A methionine near the end of a helix sits at the heart of this site on a YbaB/EbfC family DNA-binding protein from Deinococcus. It offers a binder both a greasy side chain to pack against and backbone atoms for hydrogen bonding.

The target sequence: MDLQEAQSAFESAFNAQQHGREGLNVAAQVSGGTFQVSVRFQDVDTERGFDVVAEPLASEHRSGEQLGQEVAEVVKRELMYGQLPARDEQGDFRRIVV

The starting design, a 79-residue minibinder: MMTEIEIREFVRRELKKLIREAKEKGNDLSSIDLPQLIEDGIEYGVNVLREAENGKISETELRLRLNFMLREARRLLSQ

Structure prediction before any mutation:
């Protein structure tokens, strides 16, 4: 699994180069063998969002390109139809494992 | 808050503008059902307006979703 390829595929599929959204911040990163995308939206004084995390073992039979595209689809669906909750009581955003 | 008529007119206008821009750039739109793209966008806009009216999302979140939908449409049209 080439997680840098996944990051590139996500950024291409999500088209981070479009006009910025007021208050929306989407960041993809690879760390510790994990590909993760953080989605953050500043709703006035409340930060809302979620993370999408691709764990290595669950992703073994997907190419980096395929993984990146699948994560991009999850992010898009959640932004259009899903929830943007605030942090929970531990200060964590909702995690979606793919 | 915008009315349903205002949302429909806004989304239609913005999508038509994006389609015009894509055609002027020479983008290949042959695989895209353009009338359906517009109707799908309008239906989405009306649905998120209803969610905001029902208090399920904030007015700020309504604006975020509309702008994100338009950004995705621009991406699709940038072939």
């Amino acid at each position: 699994m080439d997680l840098q390829e996944a990051q590139s595929a996500f950024e291409s599929a999500f088209n981070a180069q479009q006009h910025g959204r007021e208050g929306l911040n989407v960041a993809a990163q690879v760390s510790g063998g994990t590909f993760q995308v953080s989605v953050r939206f500043q709703d006035v004084d409340t930060e809302r969002g979620f993370d999408v995390v691709a764990e290595p073992l669950a992703s073994e039979h997907r190419s980096g390109e395929q993984l990146g595209q699948e994560v991009a689809e999850v992010v898009k669906r959640e932004l259009m139809y899903g929830q943007l909750p605030a942090r929970d009581e531990q200060g964590d955003f909702r995690r979606i494992v793919v | 808050m915008m009315t349903e008529i205002e949302i429909r007119e806004f989304v239609r206008r913005e999508l038509k503008k994006l389609i015009r821009e894509a055609k002027e750039k020479g983008n290949d739109l042959s695989s895209i059902d353009l009338p359906q793209l517009i109707e799908d966008g309008i239906e989405y806009g009306v649905n998120v307006l209803r969610e905001a009216e029902n208090g399920k999302i904030s007015e700020t979140e309504l604006r975020l979703r509309l702008n994100f939908m338009l950004r995705e449409a621009r991406r699709l049209l940038s072939q």

All the structures and binding effects described here came from computation, and none was measured.

At the start, binder residues Y44, R65, F68 and M69 surrounded that methionine, the target's M80, and most of the interface ran along the binder's third helix. Each design below changed the running best binder and was compared with it.

## Design 1: E61→T and R63→Y

On helix 3, E61 rested against target L84, close to the like charge of target D43, while R63 had no lasting contact. With these changes, predicted binding suffered badly. No reliable bound structure emerged, so neither change could be singled out.

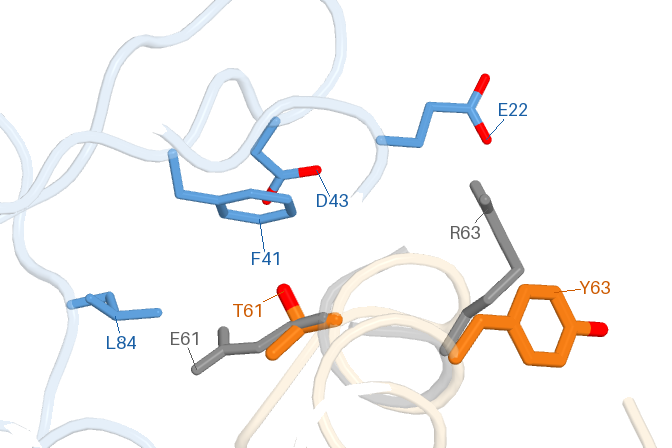
E61→T and R63→Y laid onto the earlier pose near target E22, F41, D43 and L84, with old side chains gray, new ones orange and target residues blue. Throughout, dashed lines are the polar contacts of just the one model drawn; only those that persist from model to model count as bonds in the text.

## Design 2: Y44→F and E72→Y

Y44, on helix 2, lay against target M80 and Y81 and hydrogen-bonded to the M80 backbone. E72, on helix 3, formed a salt bridge with target K76. The computed call for the pair was a large loss. The binder's placement became uncertain, plausibly because both the bonding hydroxyl and the bridging charge were gone.

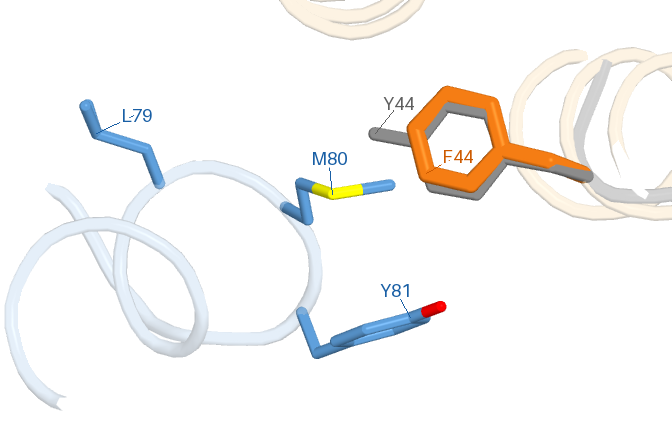
Y44→F laid onto the earlier pose, with target L79, M80 and Y81.

## Design 3: R65→L and R74→M

R65 hydrogen-bonded to the target backbone at M80 and G82, while R74, farther along helix 3, had no regular partner. This variant was predicted to bind far less tightly than the running best. It found no convincing position, perhaps because leucine's side chain cannot donate hydrogen bonds.

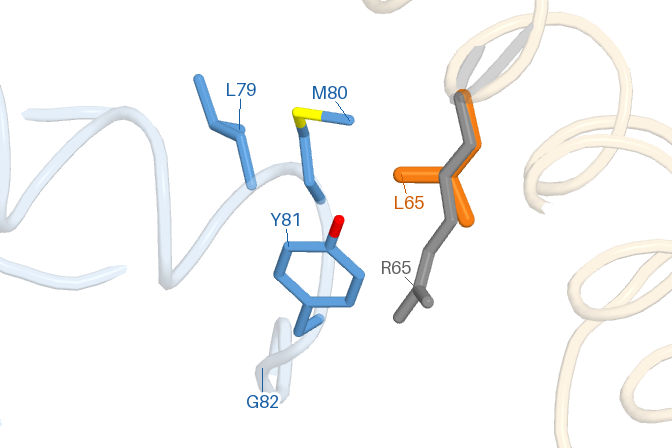
R65→L laid onto the earlier pose, with target L79, M80, Y81 and G82.

## Design 4: E61→R and L64→P

E61 sat by target D43 and L84, and L64 covered the hydrophobic target residues L24 and F41. Grafting these changes onto the running best greatly loosened its modelled grip. The complex was poorly defined. Proline may have disrupted helix 3, though the charge reversal could also have mattered.

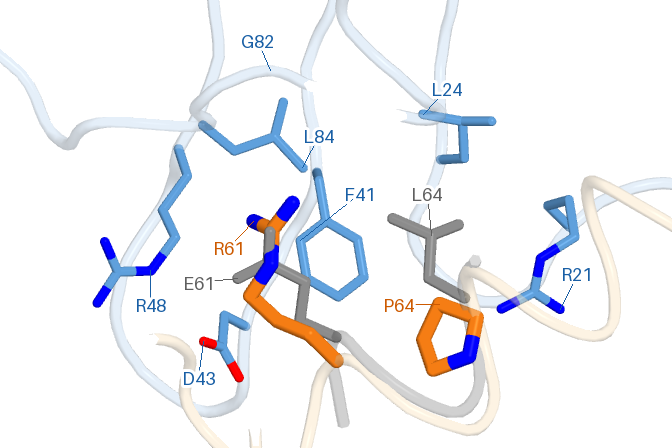
E61→R and L64→P laid onto the earlier pose, with target L24, F41, D43, R48 and L84.

## Design 5: S58→A

S58, in the loop before helix 3, hydrogen-bonded to target D43. The binder bearing alanine here was expected to engage the target far less tightly than the running best. It could not be placed with confidence. Alanine is serine without the hydroxyl, which suggests this small group helped anchor the loop to the target.

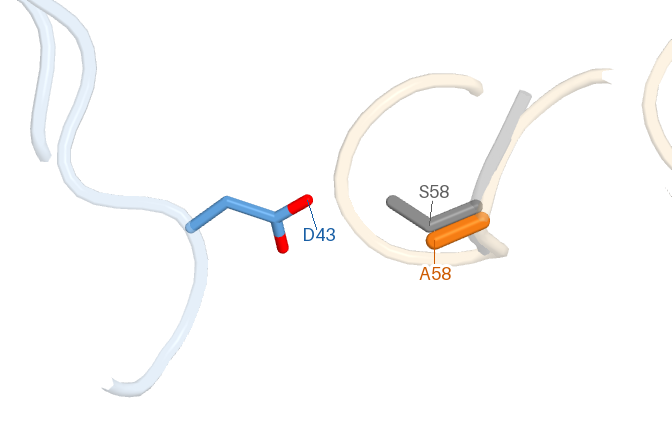
S58→A laid onto the earlier pose, with target D43.

## Design 6: E72→F and R74→S

E72 paired with target K76, whereas R74 made no consistent contact. Computed binding suffered heavily, and no dependable pose remained. As in design 2, an aromatic ring had replaced the acid facing a lysine, a likely cost, although each time another change came along.

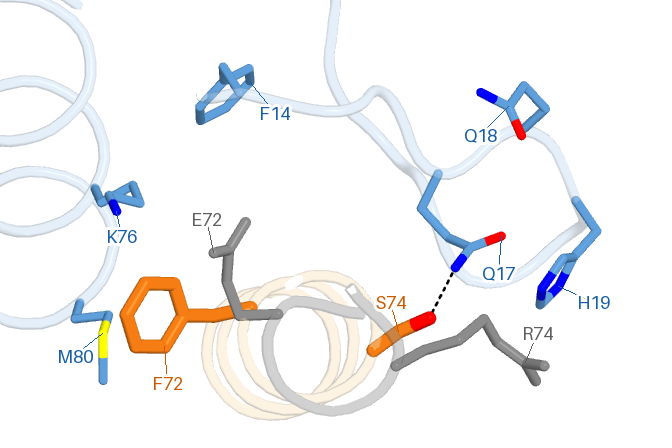
E72→F and R74→S, with target F14, H19, K76 and M80.

## Design 7: E61→D and R65→K

Both changes preserved charge, at E61 beside target L84 and at R65, which bonded to the backbone of target M80 and G82. The predicted call was a loss. The bound arrangement was too uncertain to explain it, and the starting design remained the running best.

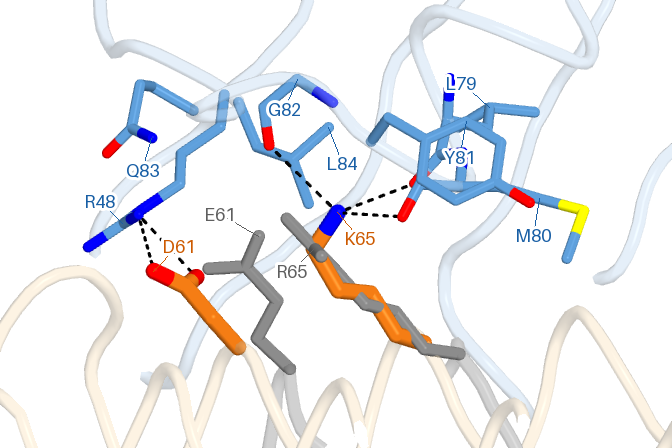
E61→D and R65→K, with target R48, M80, G82 and L84.

## Design 8: L64→F and R65→K

L64 touched target L24 and F41, next to R65's bonds to the target backbone. This variant was predicted to bind more tightly than the running best, and both changes were carried forward.

F64 kept leucine's partners and also reached target L79, while K65 bonded to the backbone of target L79, M80 and G82. The ring probably filled the hydrophobic patch better, though neither change was tested alone. Lysine's presence here also hints that aspartate was the trouble in design 7.

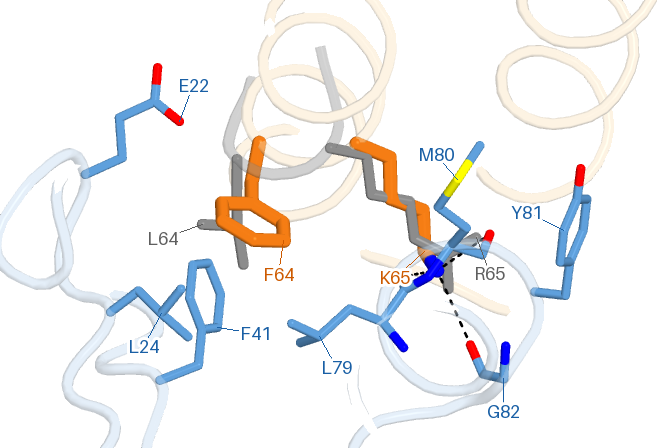
L64→F and R65→K, with target L24, F41, L79, M80 and G82.

## Design 9: N67→R

In the new running best, N67 on helix 3 touched and hydrogen-bonded to target E22. Grafting in arginine left the modelled grip about the same, so asparagine stayed. R67 still lay against E22 but formed no hydrogen bond or salt bridge. Apparently, a nearby opposite charge was not enough to help.

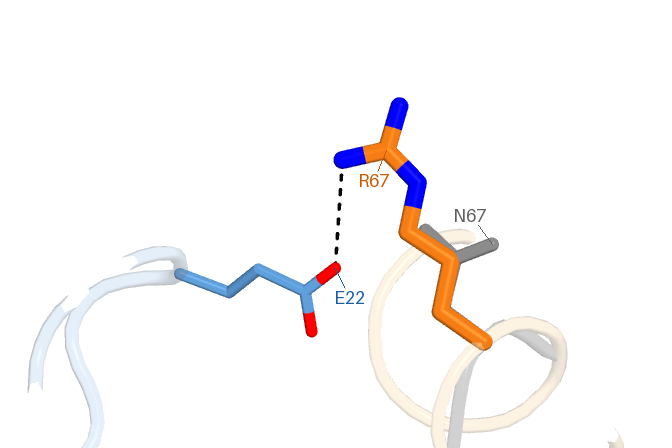
N67→R, with target E22.

## Design 10: R75→E

Near the end of helix 3, R75 held its positive charge close to target K76. The binder bearing glutamate was predicted to engage the target more tightly, and became the running best. E75 only grazed target N15, Q18 and K76, so relief from repulsion was a likelier explanation than any firm new contact.

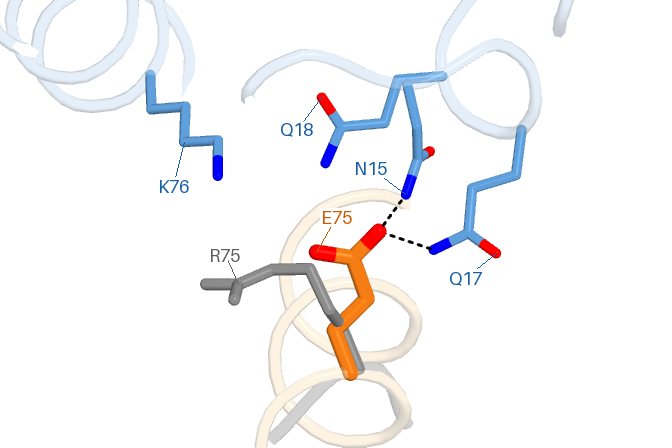
R75→E, with target N15, Q17, Q18 and K76.

## Design 11: F68→Y

Midway along helix 3, F68 nestled among target F14, K76, L79 and M80. With tyrosine there, predicted binding suffered, and the change was dropped. Y68 kept only L79 and M80, and binder E72 lost its salt bridge to K76, although binder E61 gained a bond to the backbone of target L84. The added hydroxyl probably fitted poorly in this largely nonpolar pocket.

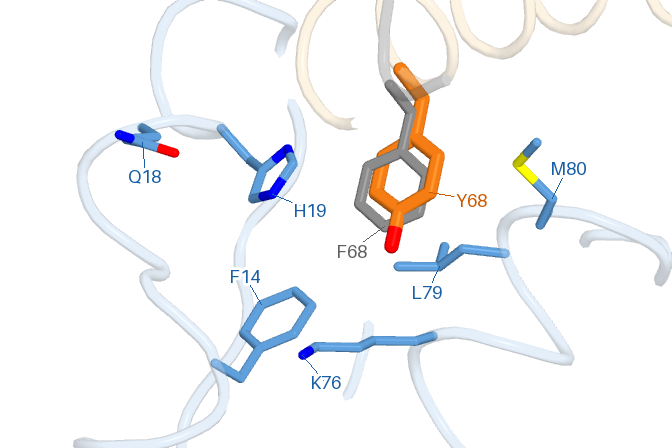
F68→Y, with target F14, K76, L79 and M80.

## Design 12: R71→G and R74→E

Neither of these helix 3 arginines had a stable target partner. The computed call was a gain, and both changes were kept.

G71 brushed target H19, and E74 hydrogen-bonded to it. Binder F68 now packed against target R21, while salt bridges linked binder E72 to R21 and binder E75 to target K76. Shedding bulk and positive charge may have let the target's loop settle closer, though the two changes' shares could not be separated.

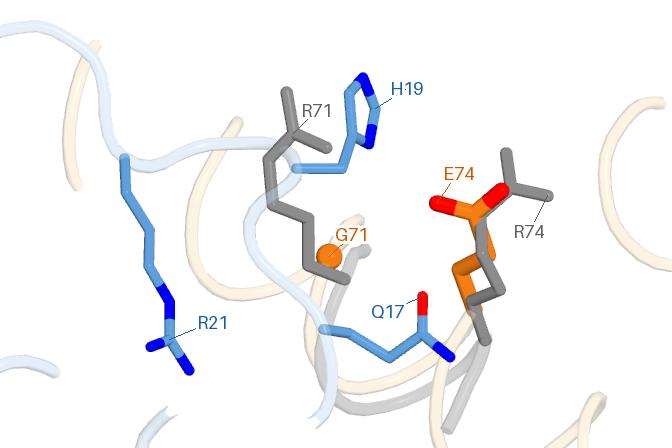
R71→G and R74→E, with target Q17, H19 and R21.

## Design 13: Y44→F

This time Y44, which leaned on target M80 and Y81 and bonded to the M80 backbone, was changed alone. The variant was predicted to bind far less tightly than the running best. F44 preserved the packing but lost the hydrogen bond, and binder E72 lost its bridge to target R21. The hydroxyl seems to have secured the interface in a way the ring alone could not.

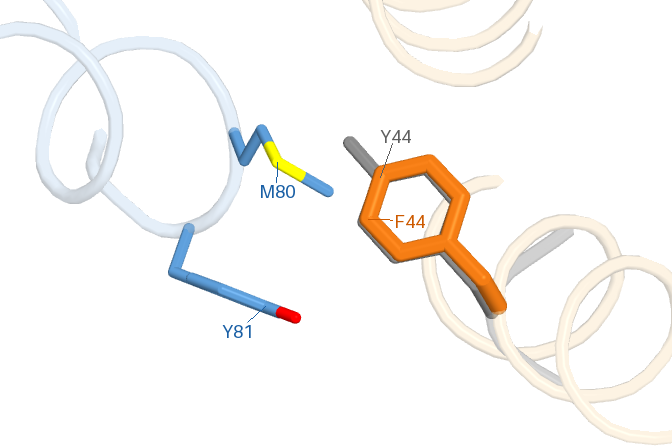
Y44→F, with target M80 and Y81.

## Design 14: I7→V and E51→L

Neither I7 on helix 1 nor E51 on helix 2 touched the target consistently. Grafting in both changes improved the predicted grip, giving a new running best.

V7 stayed out of contact, and L51 skimmed target Q83. Binder I57 and E61 gained packing against target Q83 and L84, respectively. Meanwhile, binder T60 lost a hydrogen bond to target D43, E61 a salt bridge to target R48, and K65 its bond to target M80. This mixed exchange did not clearly explain the gain.

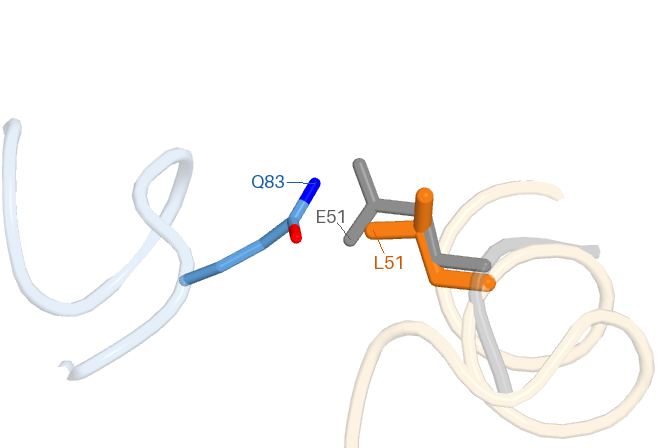
E51→L, with target Q83.

## Design 15: E61→I and K65→Y

Both residues hydrogen-bonded to the target backbone, E61 at L84 and K65 at L79 and G82. Modelled binding suffered severely. I61 lay against target F41, D43 and R48, while Y65 bonded to the backbone of target Q83 and L84. These contacts apparently could not replace the original bonds, even with the like charge beside D43 removed.

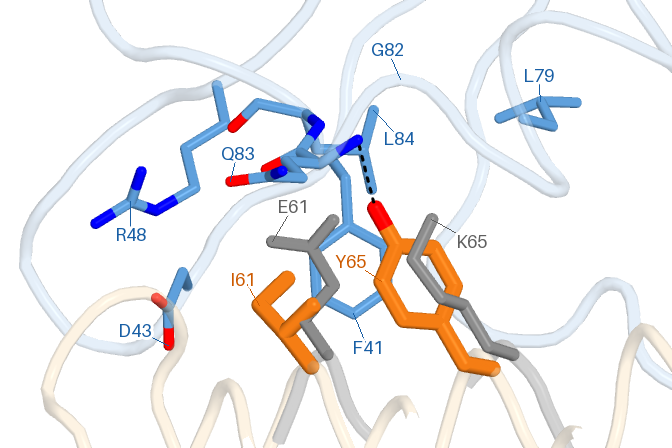
E61→I and K65→Y, with target F41, D43, R48, Q83 and L84.

## Design 16: L18→M and T60→K

L18 on helix 1 had no lasting target contact, while T60, early in helix 3, touched target F41 and D43. The predicted call was essentially no change, and neither was kept. M18 remained unengaged. K60 held threonine's contacts, reached target V44 and bonded to the backbone of target Q42. The cost of pinning down a flexible lysine may have offset those additions.

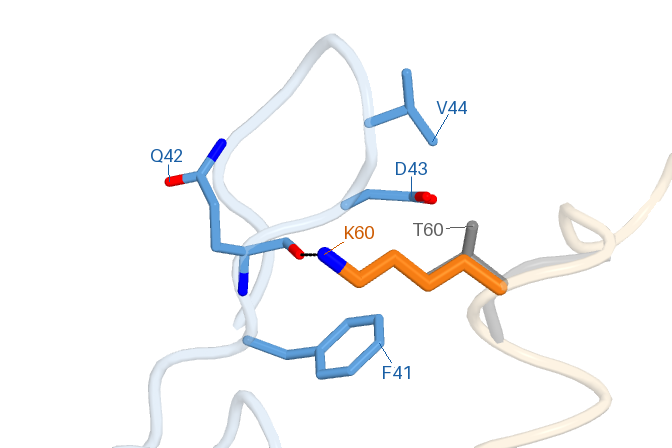
T60→K, with target F41, Q42, D43 and V44.

## Design 17: G71→M and E75→Q

G71 lightly touched target Q17 and H19, and E75 by now rested on Q17 and bridged to target K76. This variant was expected to bind less tightly than the running best.

M71 pressed against target Q18 and R21, while binder F68 and E72 lost their hold on R21. Q75 made only glancing contact with target N15 and K76. Crowding at the loop, the missing negative charge or both could have been responsible.

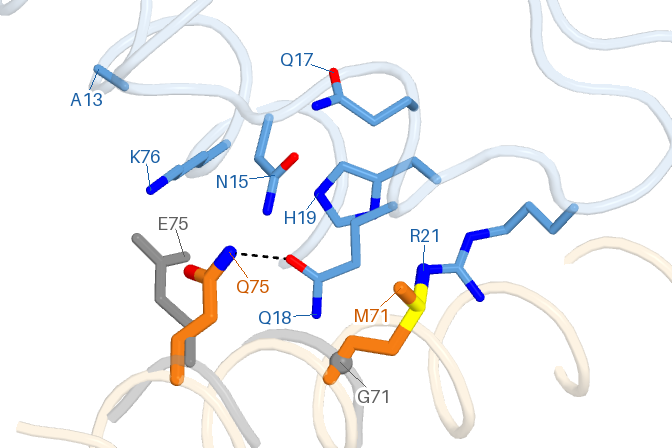
G71→M and E75→Q, with target N15, Q17, Q18, R21 and K76.

## Design 18: K65→Y and G71→T

K65 bonded to the backbone of target L79 and G82, and G71 just reached target Q17 and H19. The binder bearing both changes was predicted to engage the target far less tightly than the running best. No trustworthy pose emerged. Tyrosine probably could not reproduce lysine's bonds, as in design 15, and threonine may have crowded the target's loop.

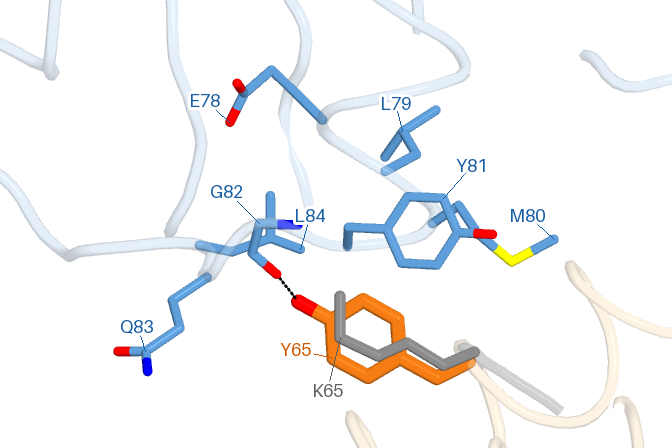
K65→Y, with target L79, M80, G82, Q83 and L84.

## What this target wants

Design 14 was the best overall, with predicted binding far better than the start's. It carried I7→V, E51→L, L64→F, R65→K, R71→G, R74→E and R75→E.

Its sequence: MMTEIEVREFVRRELKKLIREAKEKGNDLSSIDLPQLIEDGIEYGVNVLRLAENGKISETELRFKLNFMLGEAEELLSQ

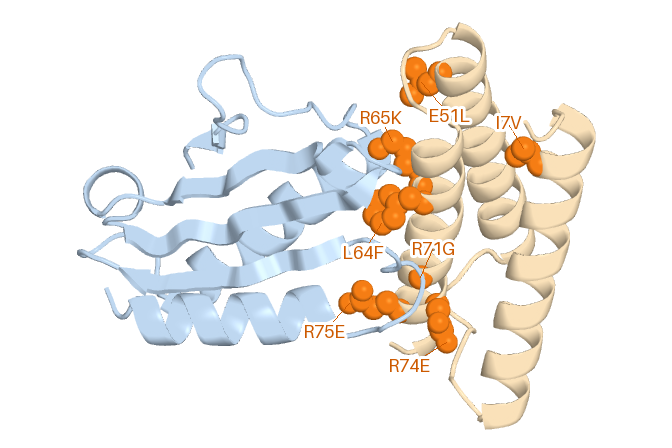
The whole final complex, with the target pale blue, the binder pale orange and side chains that differ from the start as orange spheres.

The predictions favor a hydrophobic center ringed by well-placed hydrogen bonds. Binder F64 covers target L24, F41 and L79, while binder F68 and M69 meet target M80. Around them, binder Y44, E61 and K65 bond to the target backbone between L79 and L84, and binder S58 holds target D43. Single changes gave the clearest guidance: keep the hydroxyls at binder positions 44 and 58, and avoid adding one at 68.

Toward the end of helix 3, the predictions favor glutamates at 72, 74 and 75, facing target H19, R21 and K76, along with a small residue at 71. Of these, only position 75 was tested alone, and there a positive charge is best avoided. Paired changes also argue, less firmly, against proline at binder position 64, leucine or tyrosine at 65, aromatic rings at 72 and replacing the glutamate at 61.